Editing a minibinder against an Aeromicrobium thioredoxin domain-containing protein

The target, a thioredoxin domain-containing protein from Aeromicrobium: MACALLLSGCAGAESGDASAGVTILRPSEREVLHGVEGKSLDGAPVDLDSYRGKVVVVNWWGSWCAPCRKEAPVFARVSDEAPSDVAFIGLLARDSPAAARAFNERFGVRYPTLVDRDSRLALRFSQVLPVQAVPGTWVLDTRGRLAARIASAEVTPTLLRDVVDEVRGS

The starting design, a 72-residue minibinder: GMSPEEREDFEFLEDVGRLILKELLPQGITPEQVAQQVRDFAEEHGFKTDTEDFDRELAAFLEELKELARRQ

Predicted starting complex, target first:
Amino acid sequence: MACALLLSGCAGAESGDASAGVTILRPSEREVLHGVEGKSLDGAPVDLDSYRGKVVVVNWWGSWCAPCRKEAPVFARVSDEAPSDVAFIGLLARDSPAAARAFNERFGVRYPTLVDRDSRLALRFSQVLPVQAVPGTWVLDTRGRLAARIASAEVTPTLLRDVVDEVRGS
Amino acid sequence: GMSPEEREDFEFLEDVGRLILKELLPQGITPEQVAQQVRDFAEEHGFKTDTEDFDRELAAFLEELKELARRQ
Repeated sequence: MACALLLSGCAGAESGDASAGVTILRPSEREVLHGVEGKSLDGAPVDLDSYRGKVVVVNWWGSWCAPCRKEAPVFARVSDEAPSDVAFIGLLARDSPAAARAFNERFGVRYPTLVDRDSRLALRFSQVLPVQAVPGTWVLDTRGRLAARIASAEVTPTLLRDVVDEVRGS
Repeated sequence: GMSPEEREDFEFLEDVGRLILKELLPQGITPEQVAQQVRDFAEEHGFKTDTEDFDRELAAFLEELKELARRQ
């Protein structure tokens, strides 16, 4: 029963895991994720270090991925409605640039998409909070620390907002 | 006919094709080349492409691409 009491304390964390694939780290467990930078789909530089002061949602996707297409309207809507201290960035798995642009146009995605052709950037996130395949979502806190992961779950607007709000309030 | 999921997938492929045509027509791409690129993309990424329904829809889309190219 000591394990059950610890599981009751961890049940808050397990309650986070009751939405399969959702993990939210306590602030003391978080690590700054360094060196995440590259070019956007439009060619502009993107550097996650410049987002300090904001919660950052990083959505890992590919246009060819049907579950990614199903989720995209949720991310487009939540990002459009997000407060100014929350930012969204797409992380693009190996893809055709034309198909990736068609995806963003079709689903109304307006935030930058960081190109990750060789999955080196996705690996940096996944080595800390694993996501095995697209779609996947990581959330950085205002200090640039990896704070949360949503993996392989159907993402609703409520789920996404709740995870973001939890990270914002911590 | 196509299932609703297959229809949604094909509509996405059409959006890809329209964008390719828009961007590369000034550089001389033909509607036939666009349709082939759409097929190649779909095959590479595991879309269902080896059906009579797909062939029929792609042929109809090629005619749309030809019409779009003529209006440019």

The site on the target combines a helical face (A98, A99, R101, A102, F103 and R106), R69 from another helix, and the loop residues S63, W64, D95 and S96. It offers small and aromatic side chains to pack against, along with positively charged arginines.

The binder's first helix lays F12, V16, L19 and I20 against this surface. Its acidic residues form salt bridges: D9 with the target's R69, E11 and D15 with R106, and E23 with R101. F41 and H45 in the second helix, and F47 in the following loop, gather around the target's W64.

All structures and binding effects here come from computation, not experiment. Each mutant is built on the best design so far and compared with it, and every edit is to the binder.

1. Q72N is predicted to be neutral. It shortens the binder's last residue while keeping its amide group. Neither side chain makes lasting contact with the target, and the starting design stays in place.

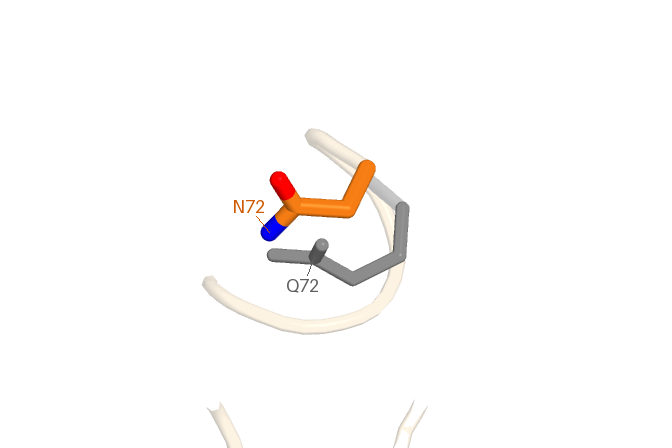
Q72N, with no target residue near enough to draw; in the close-ups, old side chains are gray, new ones orange and target residues blue. The close-ups each come from a single predicted structure, whose polar contacts are dashed; a bond that most other predictions lack is treated as absent in the text.

2. L58F is predicted to be beneficial. Position 58 lies in the third helix, and neither leucine nor phenylalanine engages the target, so the contacts don't explain the gain. The larger ring may improve the binder's own packing. This becomes the best design so far, and F58 is carried forward.

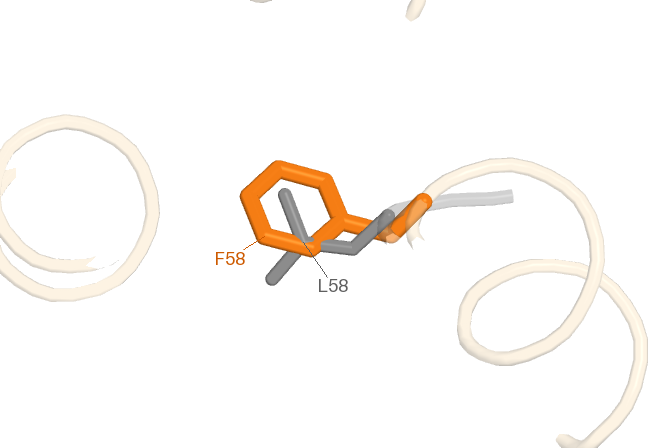
L58F, with no target residue close enough to show.

3. F41I is predicted to be strongly deleterious. The binder's F41 rests against the target's W64, S96 and A99, whereas isoleucine reaches only S96. Hydrophobicity alone seems insufficient: a short, branched side chain cannot cover the same area as a flat ring. F41 stays.

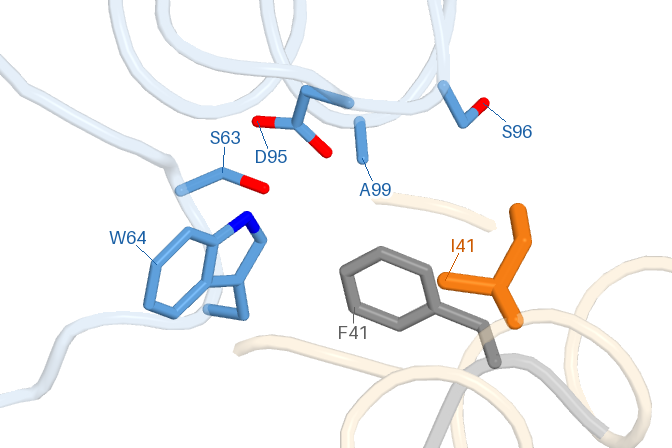
F41I beside the target's S63, W64, D95, S96 and A99.

4. For F41H, the prediction is also strongly deleterious. Histidine keeps only the contact with the target's A99, and the binder's F47 loses touch with R69. New salt bridges, from the binder's E8 to R69 and its E44 to R94, do not compensate. The ring is probably too small and polar for this patch, and the edit is dropped.

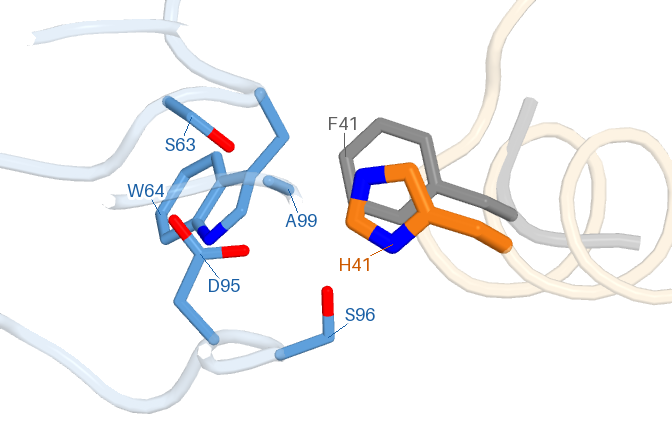
F41H with target residues S63, W64, D95, S96 and A99.

5. D9Q+H45M comes out as strongly deleterious in the prediction. The pair removes the charge that bridges to the target's R69 and replaces a ring that leans on W64. The mutant cannot be placed reliably on the target, so its new contacts are unknown. Either edit could be responsible, and neither is kept.

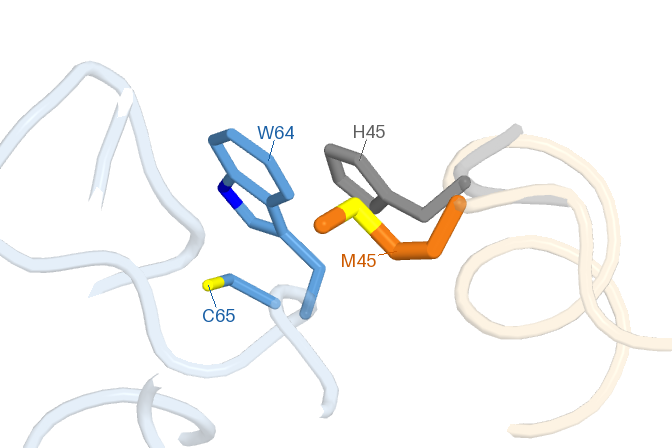
H45M near the target's W64 and C65, with the mutant overlaid on the earlier design's pose.

6. The predicted effect of F41W is neutral. Tryptophan preserves the contacts with the target's W64, S96 and A99, and the binder's F12 picks up R106. Set against isoleucine and histidine, this suggests that the position needs a large, hydrophobic aromatic ring. With no clear gain, F41 remains.

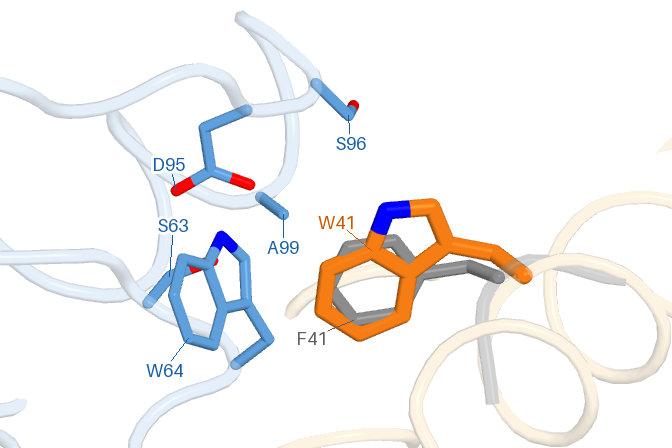
F41W alongside S63, W64, D95, S96 and A99 of the target.

7. E11I is predicted to be neutral. The salt bridge to the target's R106 gives way to a glancing contact, while the binder's E44 pairs with R94. The old bridge may be dispensable because the binder's D15 also pairs with R106, or the new one may offset its loss. The design keeps E11.

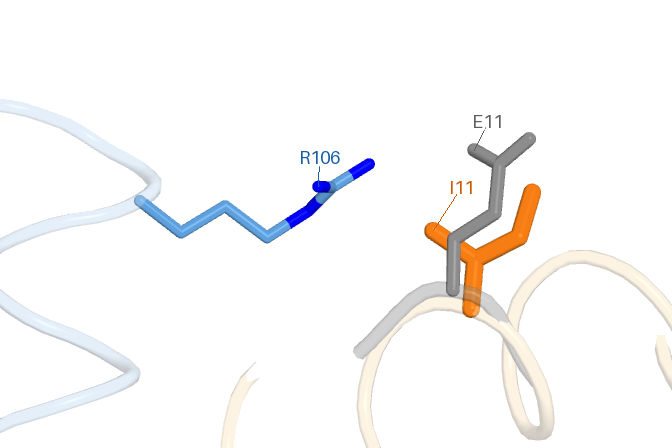
E11I next to the target's R106.

8. E5Q+F12Q is predicted to be highly deleterious. The binder's E5 has no regular partner on the target, but F12 nestles among S63, R69, A102 and F103. The mutant has no dependable binding pose. Trading that ring for a polar amide is the likelier cause, though the edits are not tested separately. Both are discarded.

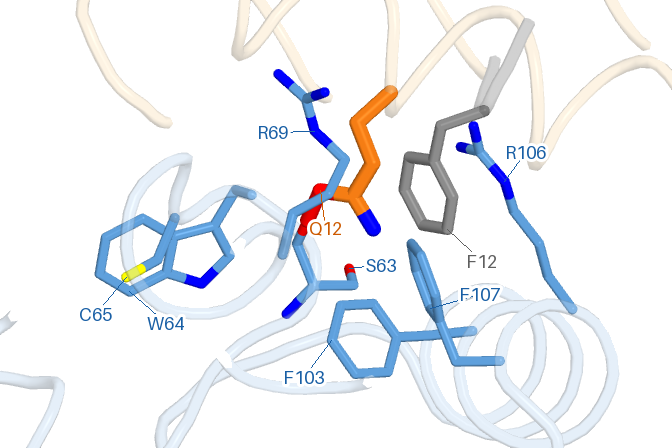
F12Q amid target residues including S63, W64, R69, F103 and R106.

9. With F41M, the predicted effect is strongly deleterious. Methionine holds none of the ring's contacts with the target's W64, S96 and A99, and a bridge from the binder's E44 to R94 does not rescue it. A flexible hydrophobic chain appears to be a poor substitute for a broad, rigid face, so F41 is retained.

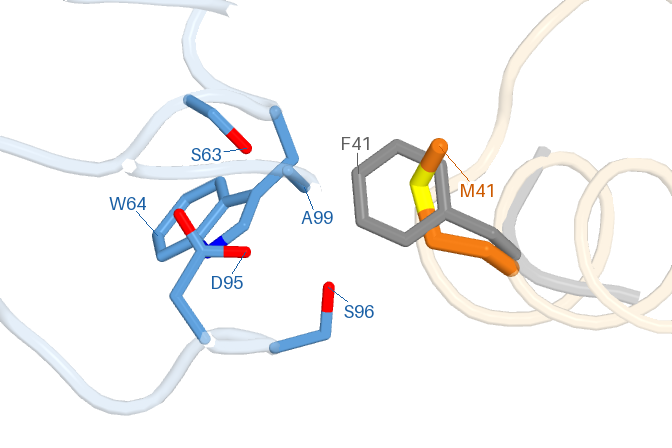
F41M with the target's S63, W64, D95, S96 and A99.

10. E8D+F41N is predicted to be strongly deleterious. The binder's E8 only grazes the target's R106, while F41 covers W64, S96 and A99. No trustworthy pose emerges for the mutant, and it is set aside. Harm from a small, polar asparagine would fit the other results at position 41, but E8D may contribute.

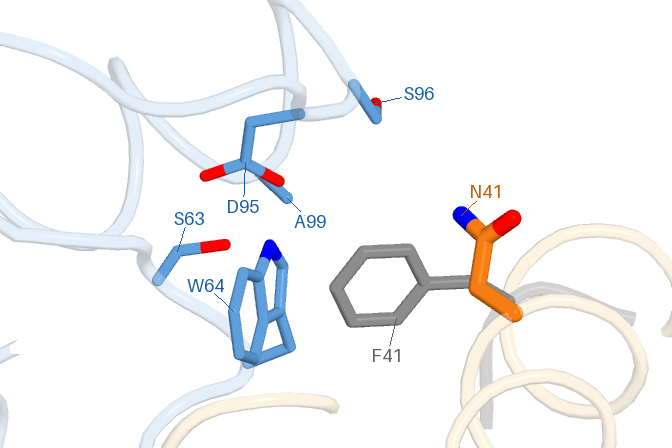
F41N by the target's S63, W64, D95, S96 and A99, with the mutant superimposed on the earlier design's pose.

11. F12W is strongly deleterious by prediction. Tryptophan keeps the contacts with the target's S63, R69, A102 and F103, adds R106, and hydrogen-bonds to the S63 backbone. The binder's E44 also gains a bridge to R94. However, its E11 loses the bridge to R106 and its F47 loses contact with R69. The bulkier ring may disturb its neighbors, a reminder that extra contacts at one residue need not improve the whole interface. F12 stays.

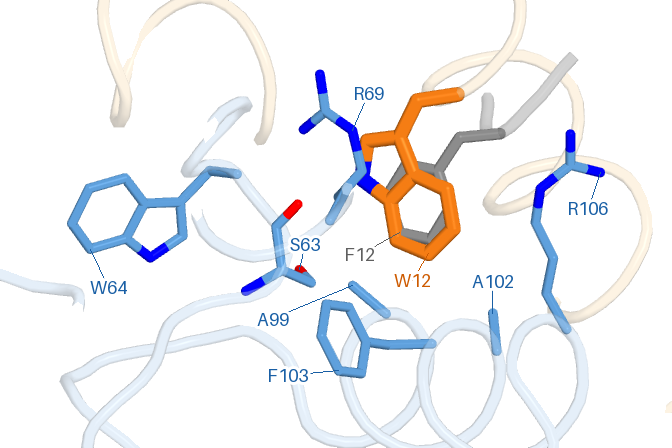
F12W among the target's S63, W64, R69, A99, A102, F103 and R106.

12. E23M is predicted to be highly deleterious. Glutamate in the first helix forms a salt bridge with the target's R101, whereas uncharged methionine finds no stable partner. Unlike R106, this arginine has no other acid bridging to it, which may explain the contrast with E11I. E23 is kept.

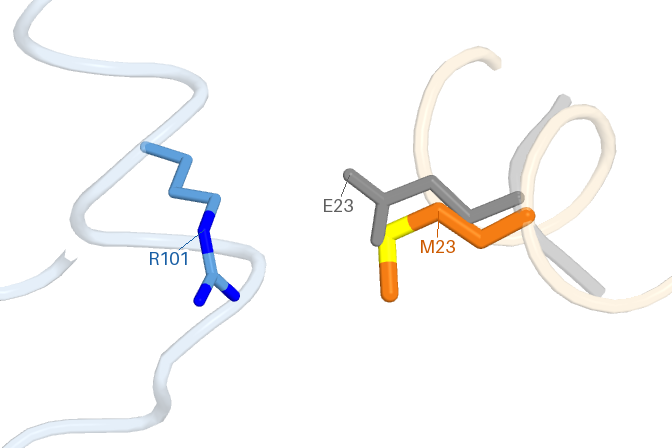
E23M beside the target's R101.

13. The prediction for V16A is strongly deleterious. Valine sits against the target's A99, but alanine only brushes A99 and A102, and the binder's L19 loses contact with A98. Because the target's alanines are so small, the binder probably has to supply the bulk that fills the space between the helices. V16 remains.

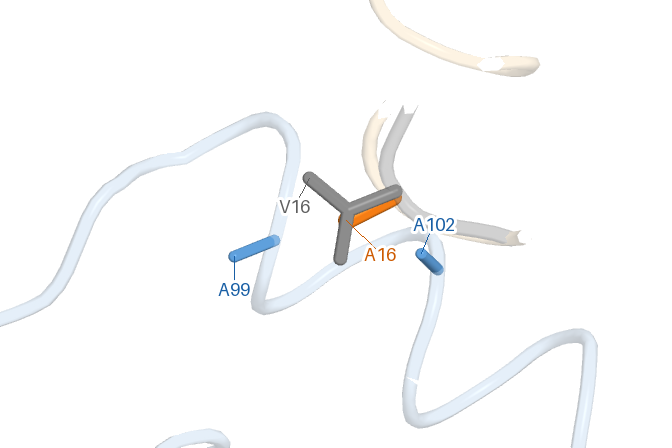
V16A opposite the target's A99 and A102.

14. F12Y+F47Q is predicted to be strongly deleterious. One edit adds a hydroxyl to the ring lying among the target's S63, R69, A102 and F103. The other removes the loop's ring from W64 and R69. The mutant's placement is too uncertain to read contacts from, and the blame cannot be divided. Neither edit is adopted.

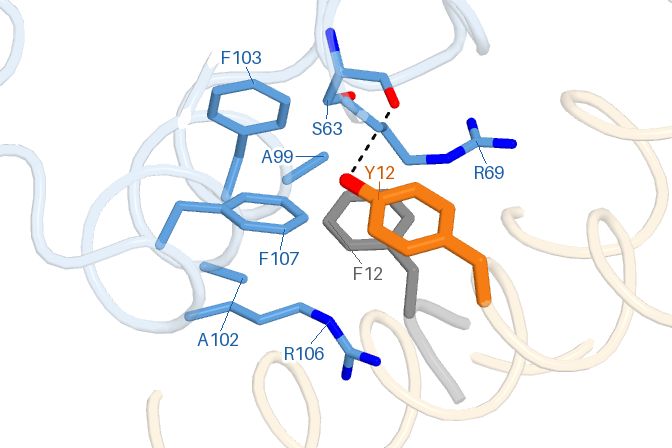
F12Y with nearby target residues, including S63, R69, A102, F103 and R106.

15. For F12E+I20V, the predicted effect is severely deleterious. The edits put a charge in place of the ring at position 12 and trim the side chain touching the target's A98. Again, there is no reliable pose. Despite the nearby arginines, glutamate may be ill suited to the hydrophobic spot by F103, although I20V could also matter. Both edits are dropped.

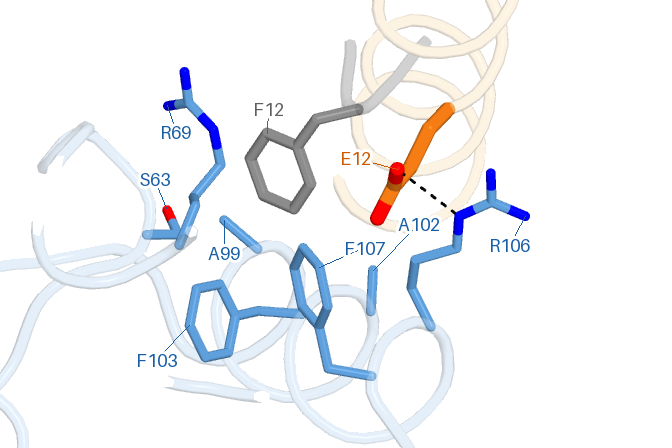
F12E and surrounding target residues, including S63, R69, A102, F103 and R106.

16. L24Q is predicted to be beneficial. This first-helix position makes no persistent contact with the target before or after, so the contacts offer no explanation. If the side chain faces water, a polar amide may suit it better. The mutant becomes the best design so far, carrying L58F+L24Q.

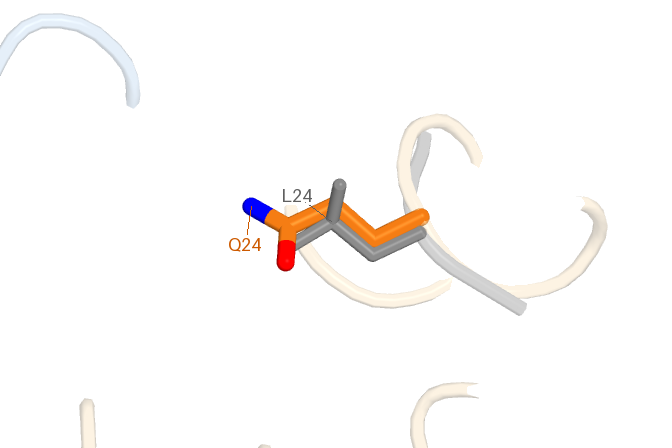
L24Q, with no target residue within drawing range.

17. Q33E is neutral in the prediction. It adds a negative charge to the second helix, but neither residue settles against the target. An acid with no arginine to pair with seems to offer little, and Q33 stays.

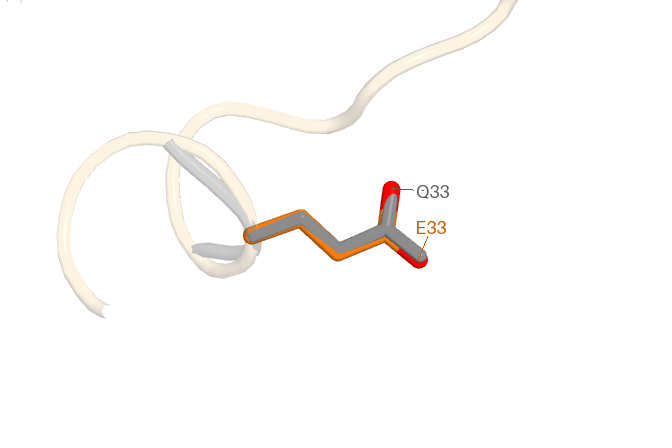
Q33E, with no target residue near enough to appear.

18. L19Q+F61H is predicted to be beneficial. Glutamine keeps leucine's contacts with the target's A98, R101 and A102, while position 61 in the third helix stays out of contact. The binder's E23 now also nestles against A98 and R101, and its I20 lets go of A98. A long polar side chain may suit the spot beside R101, but neither edit can be credited alone. Both are carried forward.

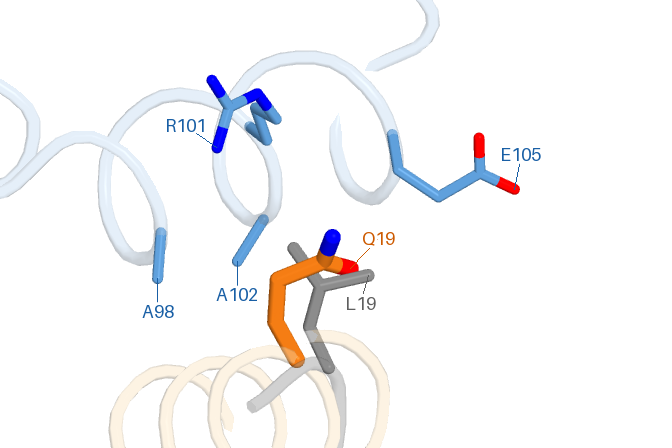
L19Q with the target's A98, R101, A102 and E105.

The best design overall carries L19Q+L24Q+L58F+F61H. It is predicted to be a large improvement on the start, and its interface is modelled with confidence.

Its sequence: GMSPEEREDFEFLEDVGRQILKEQLPQGITPEQVAQQVRDFAEEHGFKTDTEDFDREFAAHLEELKELARRQ

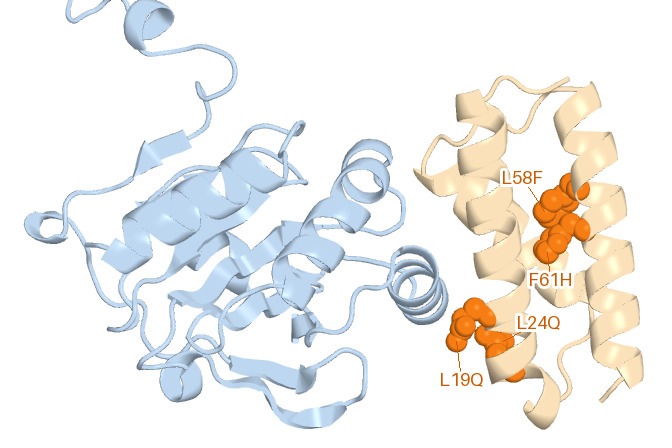
The final complex, with the target pale blue, the binder pale orange and the side chains that differ from the start as orange spheres.

So what does this target want? The predictions favor aromatic rings at binder positions 12 and 41. Position 12, against the target's S63, R69, A102 and F103, does best with phenylalanine, and tryptophan is unfavorable there. Position 41, against W64, S96 and A99, accepts either, but not isoleucine, methionine or histidine. The binder's H45 and F47 complete the packing around W64, though neither is tested alone.

Along the first helix, the predictions favor valine's bulk at position 16, opposite the target's A99, and an acid at 23 to pair with R101. The binder's D9 and D15 keep their bridges to R69 and R106, with their individual worth unresolved. Position 11 can give up its charge, and position 19 can be polar, at least alongside F61H.

Avoid shrinking V16, removing the charge of E23, or making the rings at 12 and 41 smaller or more polar. With those anchors in place, look beyond the contact surface too, since L58F and L24Q each bring a predicted gain without engaging the target.